Interviewer: What is the target, and where does the binder sit?

Designer: It is an mRNA interferase from the Parcubacteria group. The site combines a largely hydrophobic helical surface, exposed strand residues and a positively charged patch. All structures and binding effects here are predictions and may be mistaken.

Interviewer: The target sequence is: MQQGEIWFADLNPTKGSEQIGKRPVVIISGDTLNNTLPIVIIVPITSKIKSYPTCVLLSASKMNGLKKDFEAVPFQIRAIAKKRLANRIGHITEEELREILKGLFLVLTH

The starting design, a 66-residue minibinder, is: QLSKEEIALNYVQYRLALPAALGESEDPDAREVFRGNPEERERRVRELRRQAREAGREFEAALRSQ

A model of the two together, with the target as the first chain:
Amino acid sequence: MQQGEIWFADLNPTKGSEQIGKRPVVIISGDTLNNTLPIVIIVPITSKIKSYPTCVLLSASKMNGLKKDFEAVPFQIRAIAKKRLANRIGHITEEELREILKGLFLVLTH
Amino acid sequence: QLSKEEIALNYVQYRLALPAALGESEDPDAREVFRGNPEERERRVRELRRQAREAGREFEAALRSQ
């Protein structure tokens, strides 16, 4: 599990919720944290494109493994247990990561 | 040299990790994965607090330099 990887994750806050499916997320935490703690920090992504100023378009590509365009949502950043990660989908580019970090910075400073 | 955006991530990632290590996360799986050896958990909490303080100072400095 490395910074910039996209995974399907179970974001259900309680076990046994009958309709919660897995949601795609980007691992944003640095690899020191990823290698030493049983949690990761993630930003969810969604195919419902709203184009809010802090959100970041992820165009479908072979590298990121997305089948259509998604939007990363930095204001939904959160910690999750690693065991909530199910399937690796792909990896964002350095440019996509930089844009997500810019969006996160705006969330934290406005 | 870290950008202001990377400095902000360093800060927020430890601010989000620390509650899980303290048993205060709303994610029950995050709370459970830190249970186990109490001495190891206590060491991890001390290190996370140190990292959060250091990253917080760097974040504040980055904001002042804008």
């Amino acid at each position: 599990m490395q910074q910039g990887e996209i995974w399907f994750a179970d974001l259900n806050p309680t076990k046994g919720s009958e309709q919660i499916g897995k949601r795609p997320v980007v691992i944003i935490s640095g690899d020191t944290l990823n290698n030493t703690l049983p949690i990761v920090i993630i930003v969810p992504i969604t195919s419902k494109i709203k184009s809010y100023p802090t959100c970041v378009l992820l165009s479908a590509s072979k590298m990121n493994g997305l089948k259509k365009d998604f939007e990363a949502v930095p204001f939904q950043i959160r910690a999750i247990a690693k065991k909530r990660l199910a399937n690796r989908i792909g990896h964002i580019t350095e440019e996509e990561l930089r844009e997500i970090l810019k969006g996160l910075f705006l969330v934290l400073t406005h | 040299q870290l950008s202001k955006e990377e400095i902000a991530l360093n800060y927020v990632q430890y601010r989000l990790a620390l509650p899980a290590a303290l048993g205060e996360s709303e994610d029950p799986d995050a709370r459970e994965v830190f249970r186990g050896n109490p001495e190891e958990r206590e060491r991890r909490v001390r290190e996370l607090r140190r990292q959060a303080r250091e990253a917080g100072r760097e974040f504040e400095a980055a904001l002042r330099s804008q």

How do they meet?

Designer: The binder's first helix lies against target L101, F105, L108 and I41. The following loop and second helix reach target P38, I39, A81, K83 and R84, while the third helix touches target T36 and F105.

Interviewer: Each round alters the baseline, meaning the best binder so far. What does A62V do?

Designer: It is computed to be favorable and becomes the baseline. A62, in the third helix, has no lasting target contact, whereas valine rests against target F105. Binder F59 also gains contact with target T109. The extra methyl groups probably help cover the aromatic ring.

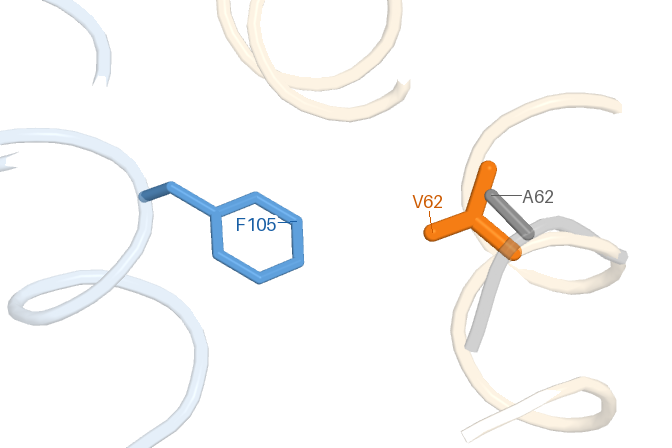
A62V beside target F105, with the old side chain gray, the new one orange and target residues blue. Only one of the repeated predictions is pictured each time, with dashes for its possible hydrogen bonds; the discussion ignores those that don't recur across predictions.

Interviewer: What about L16F with E32D?

Designer: The pair is predicted to be deleterious. In the first helix, phenylalanine keeps leucine's contacts with target I41, I77 and R78 and adds A79, but binder L9 loses target L104. Position 32 stays off the target. The ring may shift the helix, though either replacement could be responsible.

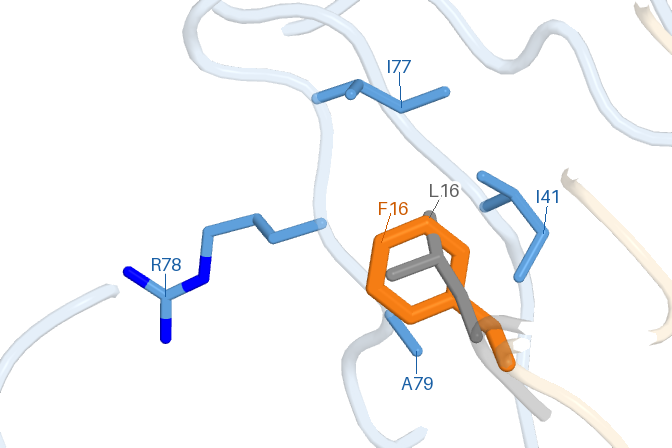
L16F with target I41, I77, R78 and A79.

Interviewer: And D29A with G36E?

Designer: This combination is computed to be favorable, so both join V62 in the baseline. In the second helix, D29 forms salt bridges with target K83 and R84, which alanine only grazes. E36 supplies a new bridge to K83 where glycine had no contact. Alanine and glutamate also suit helices better than aspartate and glycine, but the credit cannot be divided.

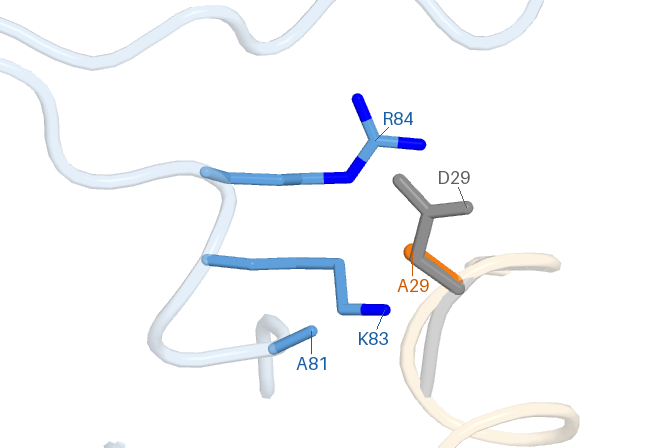
D29A with target A81, K83 and R84.

Interviewer: How do A17F and D27F fare?

Designer: They are predicted to be strongly deleterious. A17, in the first helix, lightly brushes target L33, L37, I39 and I41, while F17 presses on I41, R78 and A79. In the loop, F27 reaches target I39, I80 and A81 but gives up aspartate's hydrogen bond to the A81 backbone and salt bridge to R84. Binder F34 loses target P38 and I39. The new packing seems a poor trade.

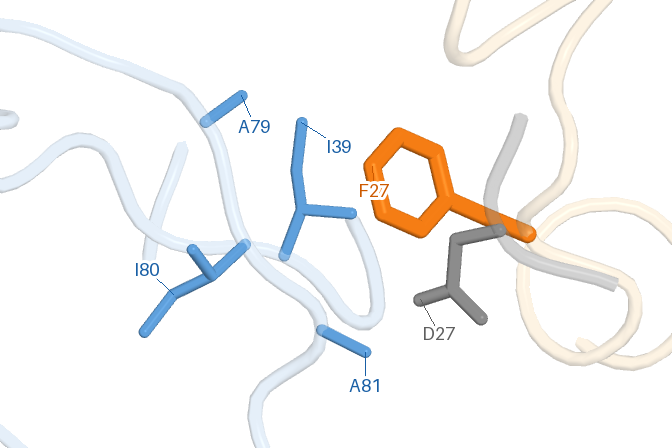
D27F with target I39, A79, I80 and A81, the old binder overlaid on the new pose.

Interviewer: What happens with K4P and R44P?

Designer: Together they are computed to be highly unfavorable. P4 still meets target F105, as lysine does. R44 hydrogen-bonds to the backbone of target T36 and lies against L37, but proline loses that bond and scarcely reaches L37. Proline could also distort the third helix, although this round does not separate the replacements.

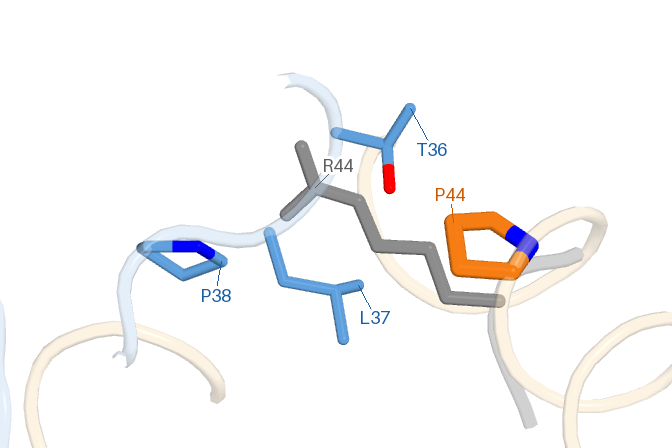
R44P with target T36, L37 and P38.

Interviewer: What comes of R41F with Q51K?

Designer: The predicted effect is strongly deleterious. Both sit in the third helix and begin without stable target contacts. F41 makes none either, and K51 just skims target T32. Elsewhere, binder V33 loses target A81 and binder E36 loses its bridge to target K83, so any harm looks indirect.

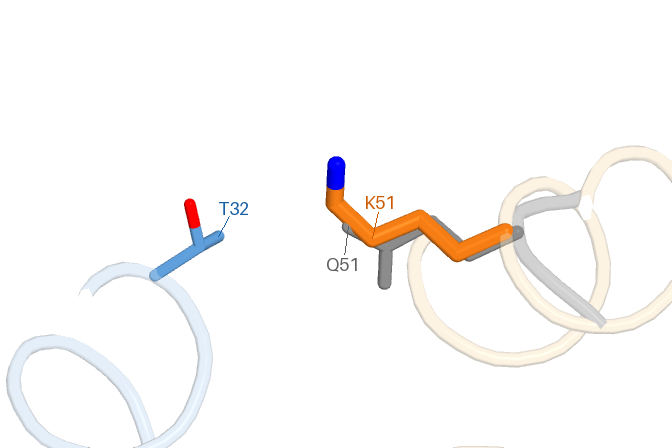
Q51K near target T32.

Interviewer: And K4P paired with S65A?

Designer: That is predicted to be neutral, and the baseline stays. Position 4 keeps touching target F105, and position 65 stays clear of the target. Proline is often tolerated in a helix's first turn, which points to R44P as the likelier problem earlier.

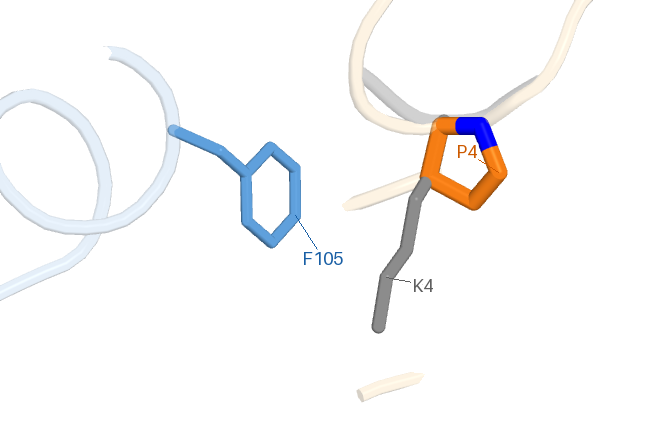
K4P beside target F105.

Interviewer: What do D27I and V62I do?

Designer: They are computed to be very unfavorable. I62 meets target F105 just as valine does. I27 lies against target A79 and I80, but its hydrocarbon side chain cannot supply aspartate's hydrogen bond or salt bridge. I suspect that loss, though V62I may contribute.

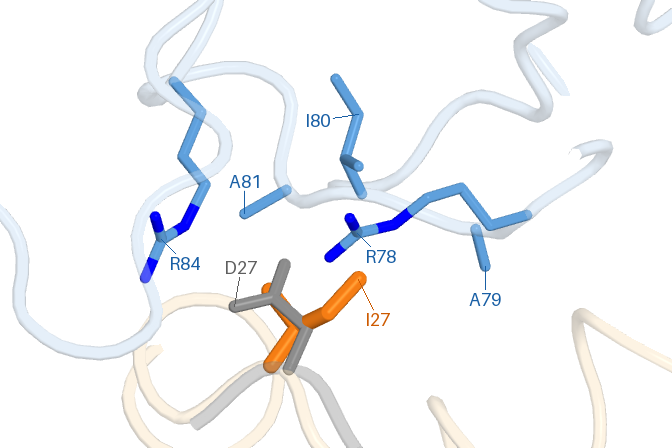
D27I with target R78, A79, I80, A81 and R84.

Interviewer: How about L9I with S25F?

Designer: A large deleterious effect is predicted. I9 retains leucine's contacts with target I28, L101 and L104. S25 sits lightly by target A79, whereas F25 settles on P38. Binder D27 abandons target A81 and R84 and pairs with K83 instead. This suggests a rearranged loop, with new salt bridges failing to compensate.

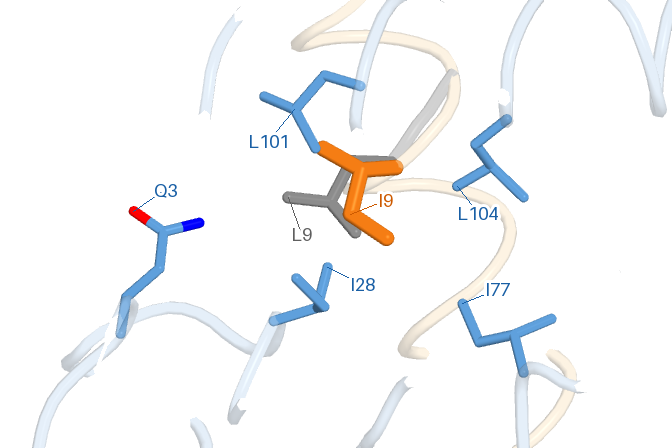
L9I with target Q3, I28, I77, L101 and L104.

Interviewer: What does I7V change?

Designer: It is predicted to be neutral and is not kept. Neither residue at this first-helix position steadily touches the target, so losing a methyl group plausibly matters little.

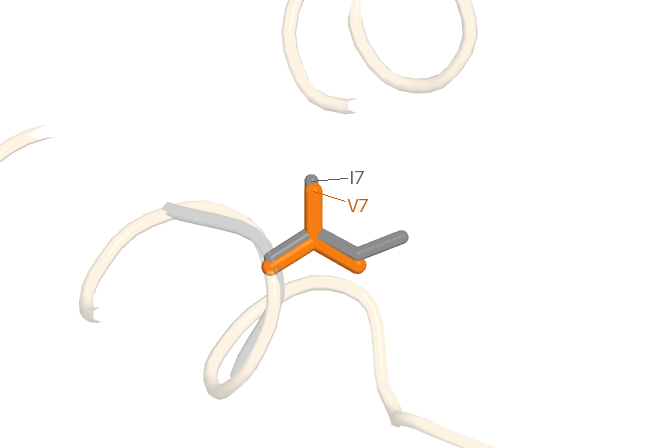
I7V, with no target residue close enough to draw.

Interviewer: And R41F alone?

Designer: By itself it is computed to be strongly unfavorable, enough to account for the earlier result with Q51K. Neither side chain holds a target contact, yet binder V33 and E36 again lose target A81 and K83. Arginine may support the binder's fold or helix placement, but the contacts do not reveal how.

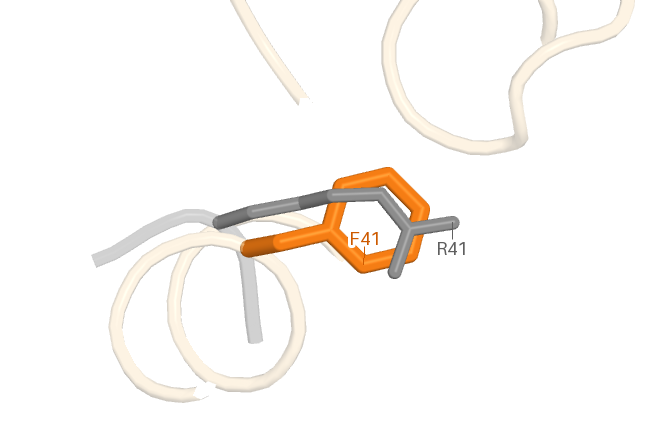
R41F, with no target residue within drawing range.

Interviewer: What follows from A29Y with F34Y?

Designer: The pair is predicted to be highly deleterious. Y29 reaches further than alanine, lying against target K15, K83 and R84. Y34 keeps phenylalanine's contact with target P38 but loses I39, and binder R44 loses its bond to target T36. Bulk at 29 or a hydroxyl on a greasy surface could each unsettle the second helix.

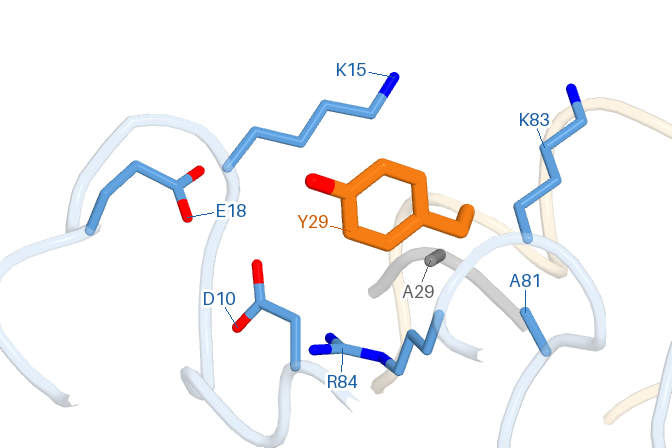
A29Y with target D10, K15, E18, A81, K83 and R84.

Interviewer: How do P28K and A30G compare?

Designer: They are computed to be unfavorable. Lysine loses proline's slight contact with target P13 and R84, while glycine, like alanine, only brushes target I39 and A81. Both replacements could loosen the start of the second helix, and lysine brings positive charge near a basic patch.

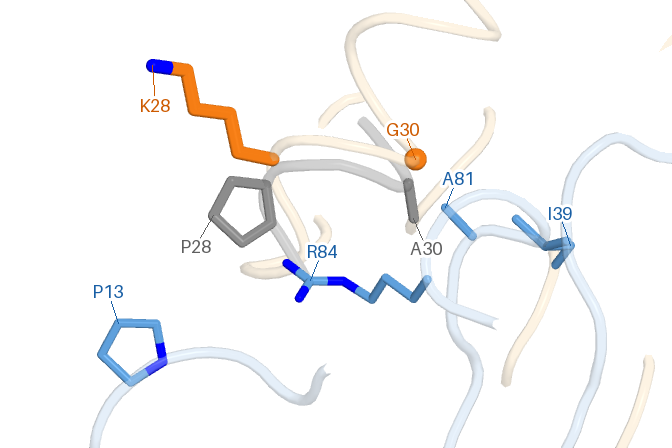
A30G and P28K with target P13, I39, A81 and R84.

Interviewer: What about L16F with A17W?

Designer: The computed outcome is very unfavorable. F16 trades target I77 for A79, and W17 leans on target L33, T36 and L37 where alanine sits lightly. As in the round containing A17F, binder F34 loses target P38 and I39. A large residue at 17 may crowd it out, though neither aromatic is tested alone.

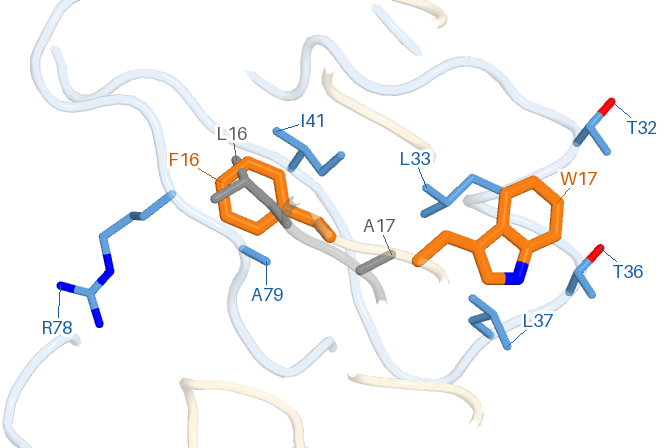
L16F and A17W with target T32, L33, T36, L37, I41, R78 and A79.

Interviewer: And A17K with D27K?

Designer: They are predicted to be strongly deleterious, and the complex cannot be modelled reliably, so the new contacts are unknown. Plausibly, K17 puts charge against the hydrophobic surface beside alanine, while K27 turns aspartate's attraction to target R84 into repulsion.

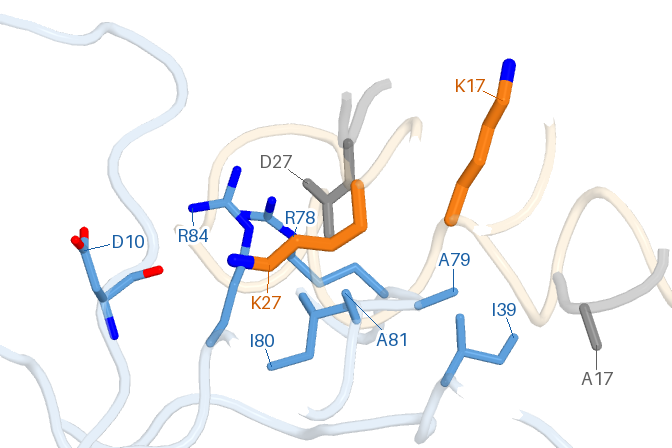
D27K and A17K overlaid on the earlier design's pose, with target D10, I39, R78, A79, I80, A81 and R84.

Interviewer: What is the result of A29E with G56R?

Designer: The prediction is neutral, leaving the baseline unchanged. Glutamate turns alanine's glancing contact into packing against target K83 and R84, with a salt bridge to K83. Position 56, in the third helix, stays off the target. Binder E36 already pairs with K83, so another acid may add little.

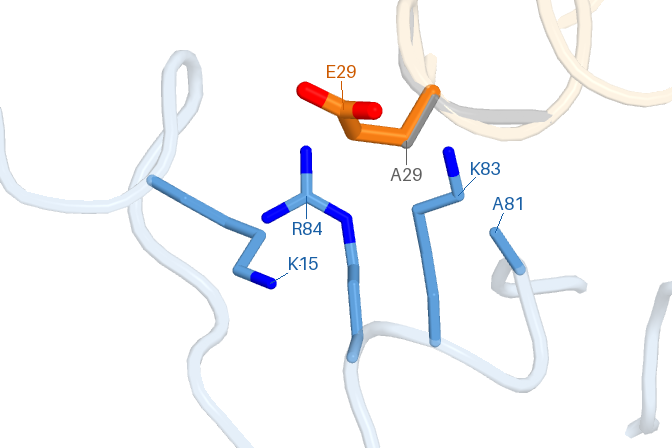
A29E with target K15, A81, K83 and R84.

Interviewer: How about E5D with Q13M?

Designer: These first-helix replacements are computed to be unfavorable. E5 lies along target L101, K102 and F105, but the shorter aspartate reaches only L101. Methionine touches target S29, L33 and I41, yet forfeits glutamine's hydrogen bond to the backbone of target G30. Either loss could matter.

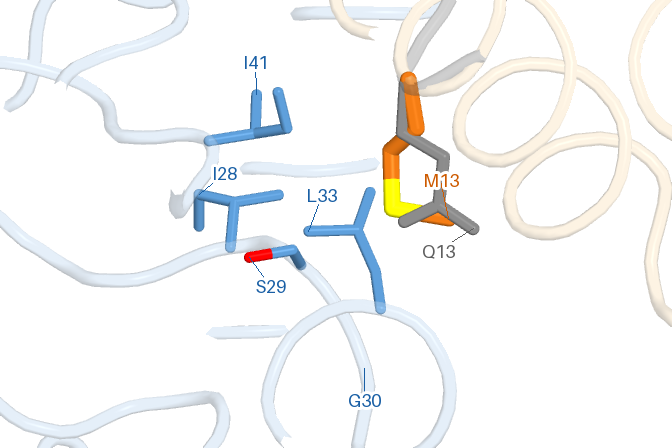
Q13M with target I28, S29, G30, L33 and I41.

Interviewer: Which design is best overall?

Designer: The one carrying A62V, D29A and G36E. It has a confidently modelled interface and is predicted to be far better than the start.

Its sequence is: QLSKEEIALNYVQYRLALPAALGESEDPAAREVFRENPEERERRVRELRRQAREAGREFEAVLRSQ

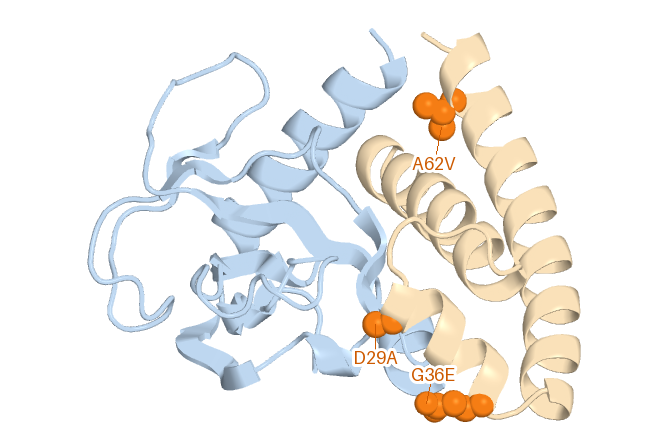
The final complex, with the target pale blue, the binder pale orange and side chains that differ from the start as orange spheres.

Interviewer: What does this target want from a binder?

Designer: The predictions favor hydrophobic cover at closely fitting sizes: binder L9 on target I28, L101 and L104, V12 on L108, L16 on I41 and I77, F34 on P38 and I39, and V62 on F105. The long side chain of binder E5 also reaches that F105 surface.

They favor keeping the polar anchors too. Binder Q13, D27 and R44 bond to the target backbone at G30, A81 and T36 respectively, while the acids D27 and E36 pair with target R84 and K83.

They argue against replacing binder R41 with phenylalanine, even though it makes no steady target contact. From paired replacements, they more tentatively discourage bulk or charge at binder position 17, losing the acid at 27, flexibility at the start of the second helix and proline within the third. Extra contacts bring no predicted gain in the variants that give up these anchors.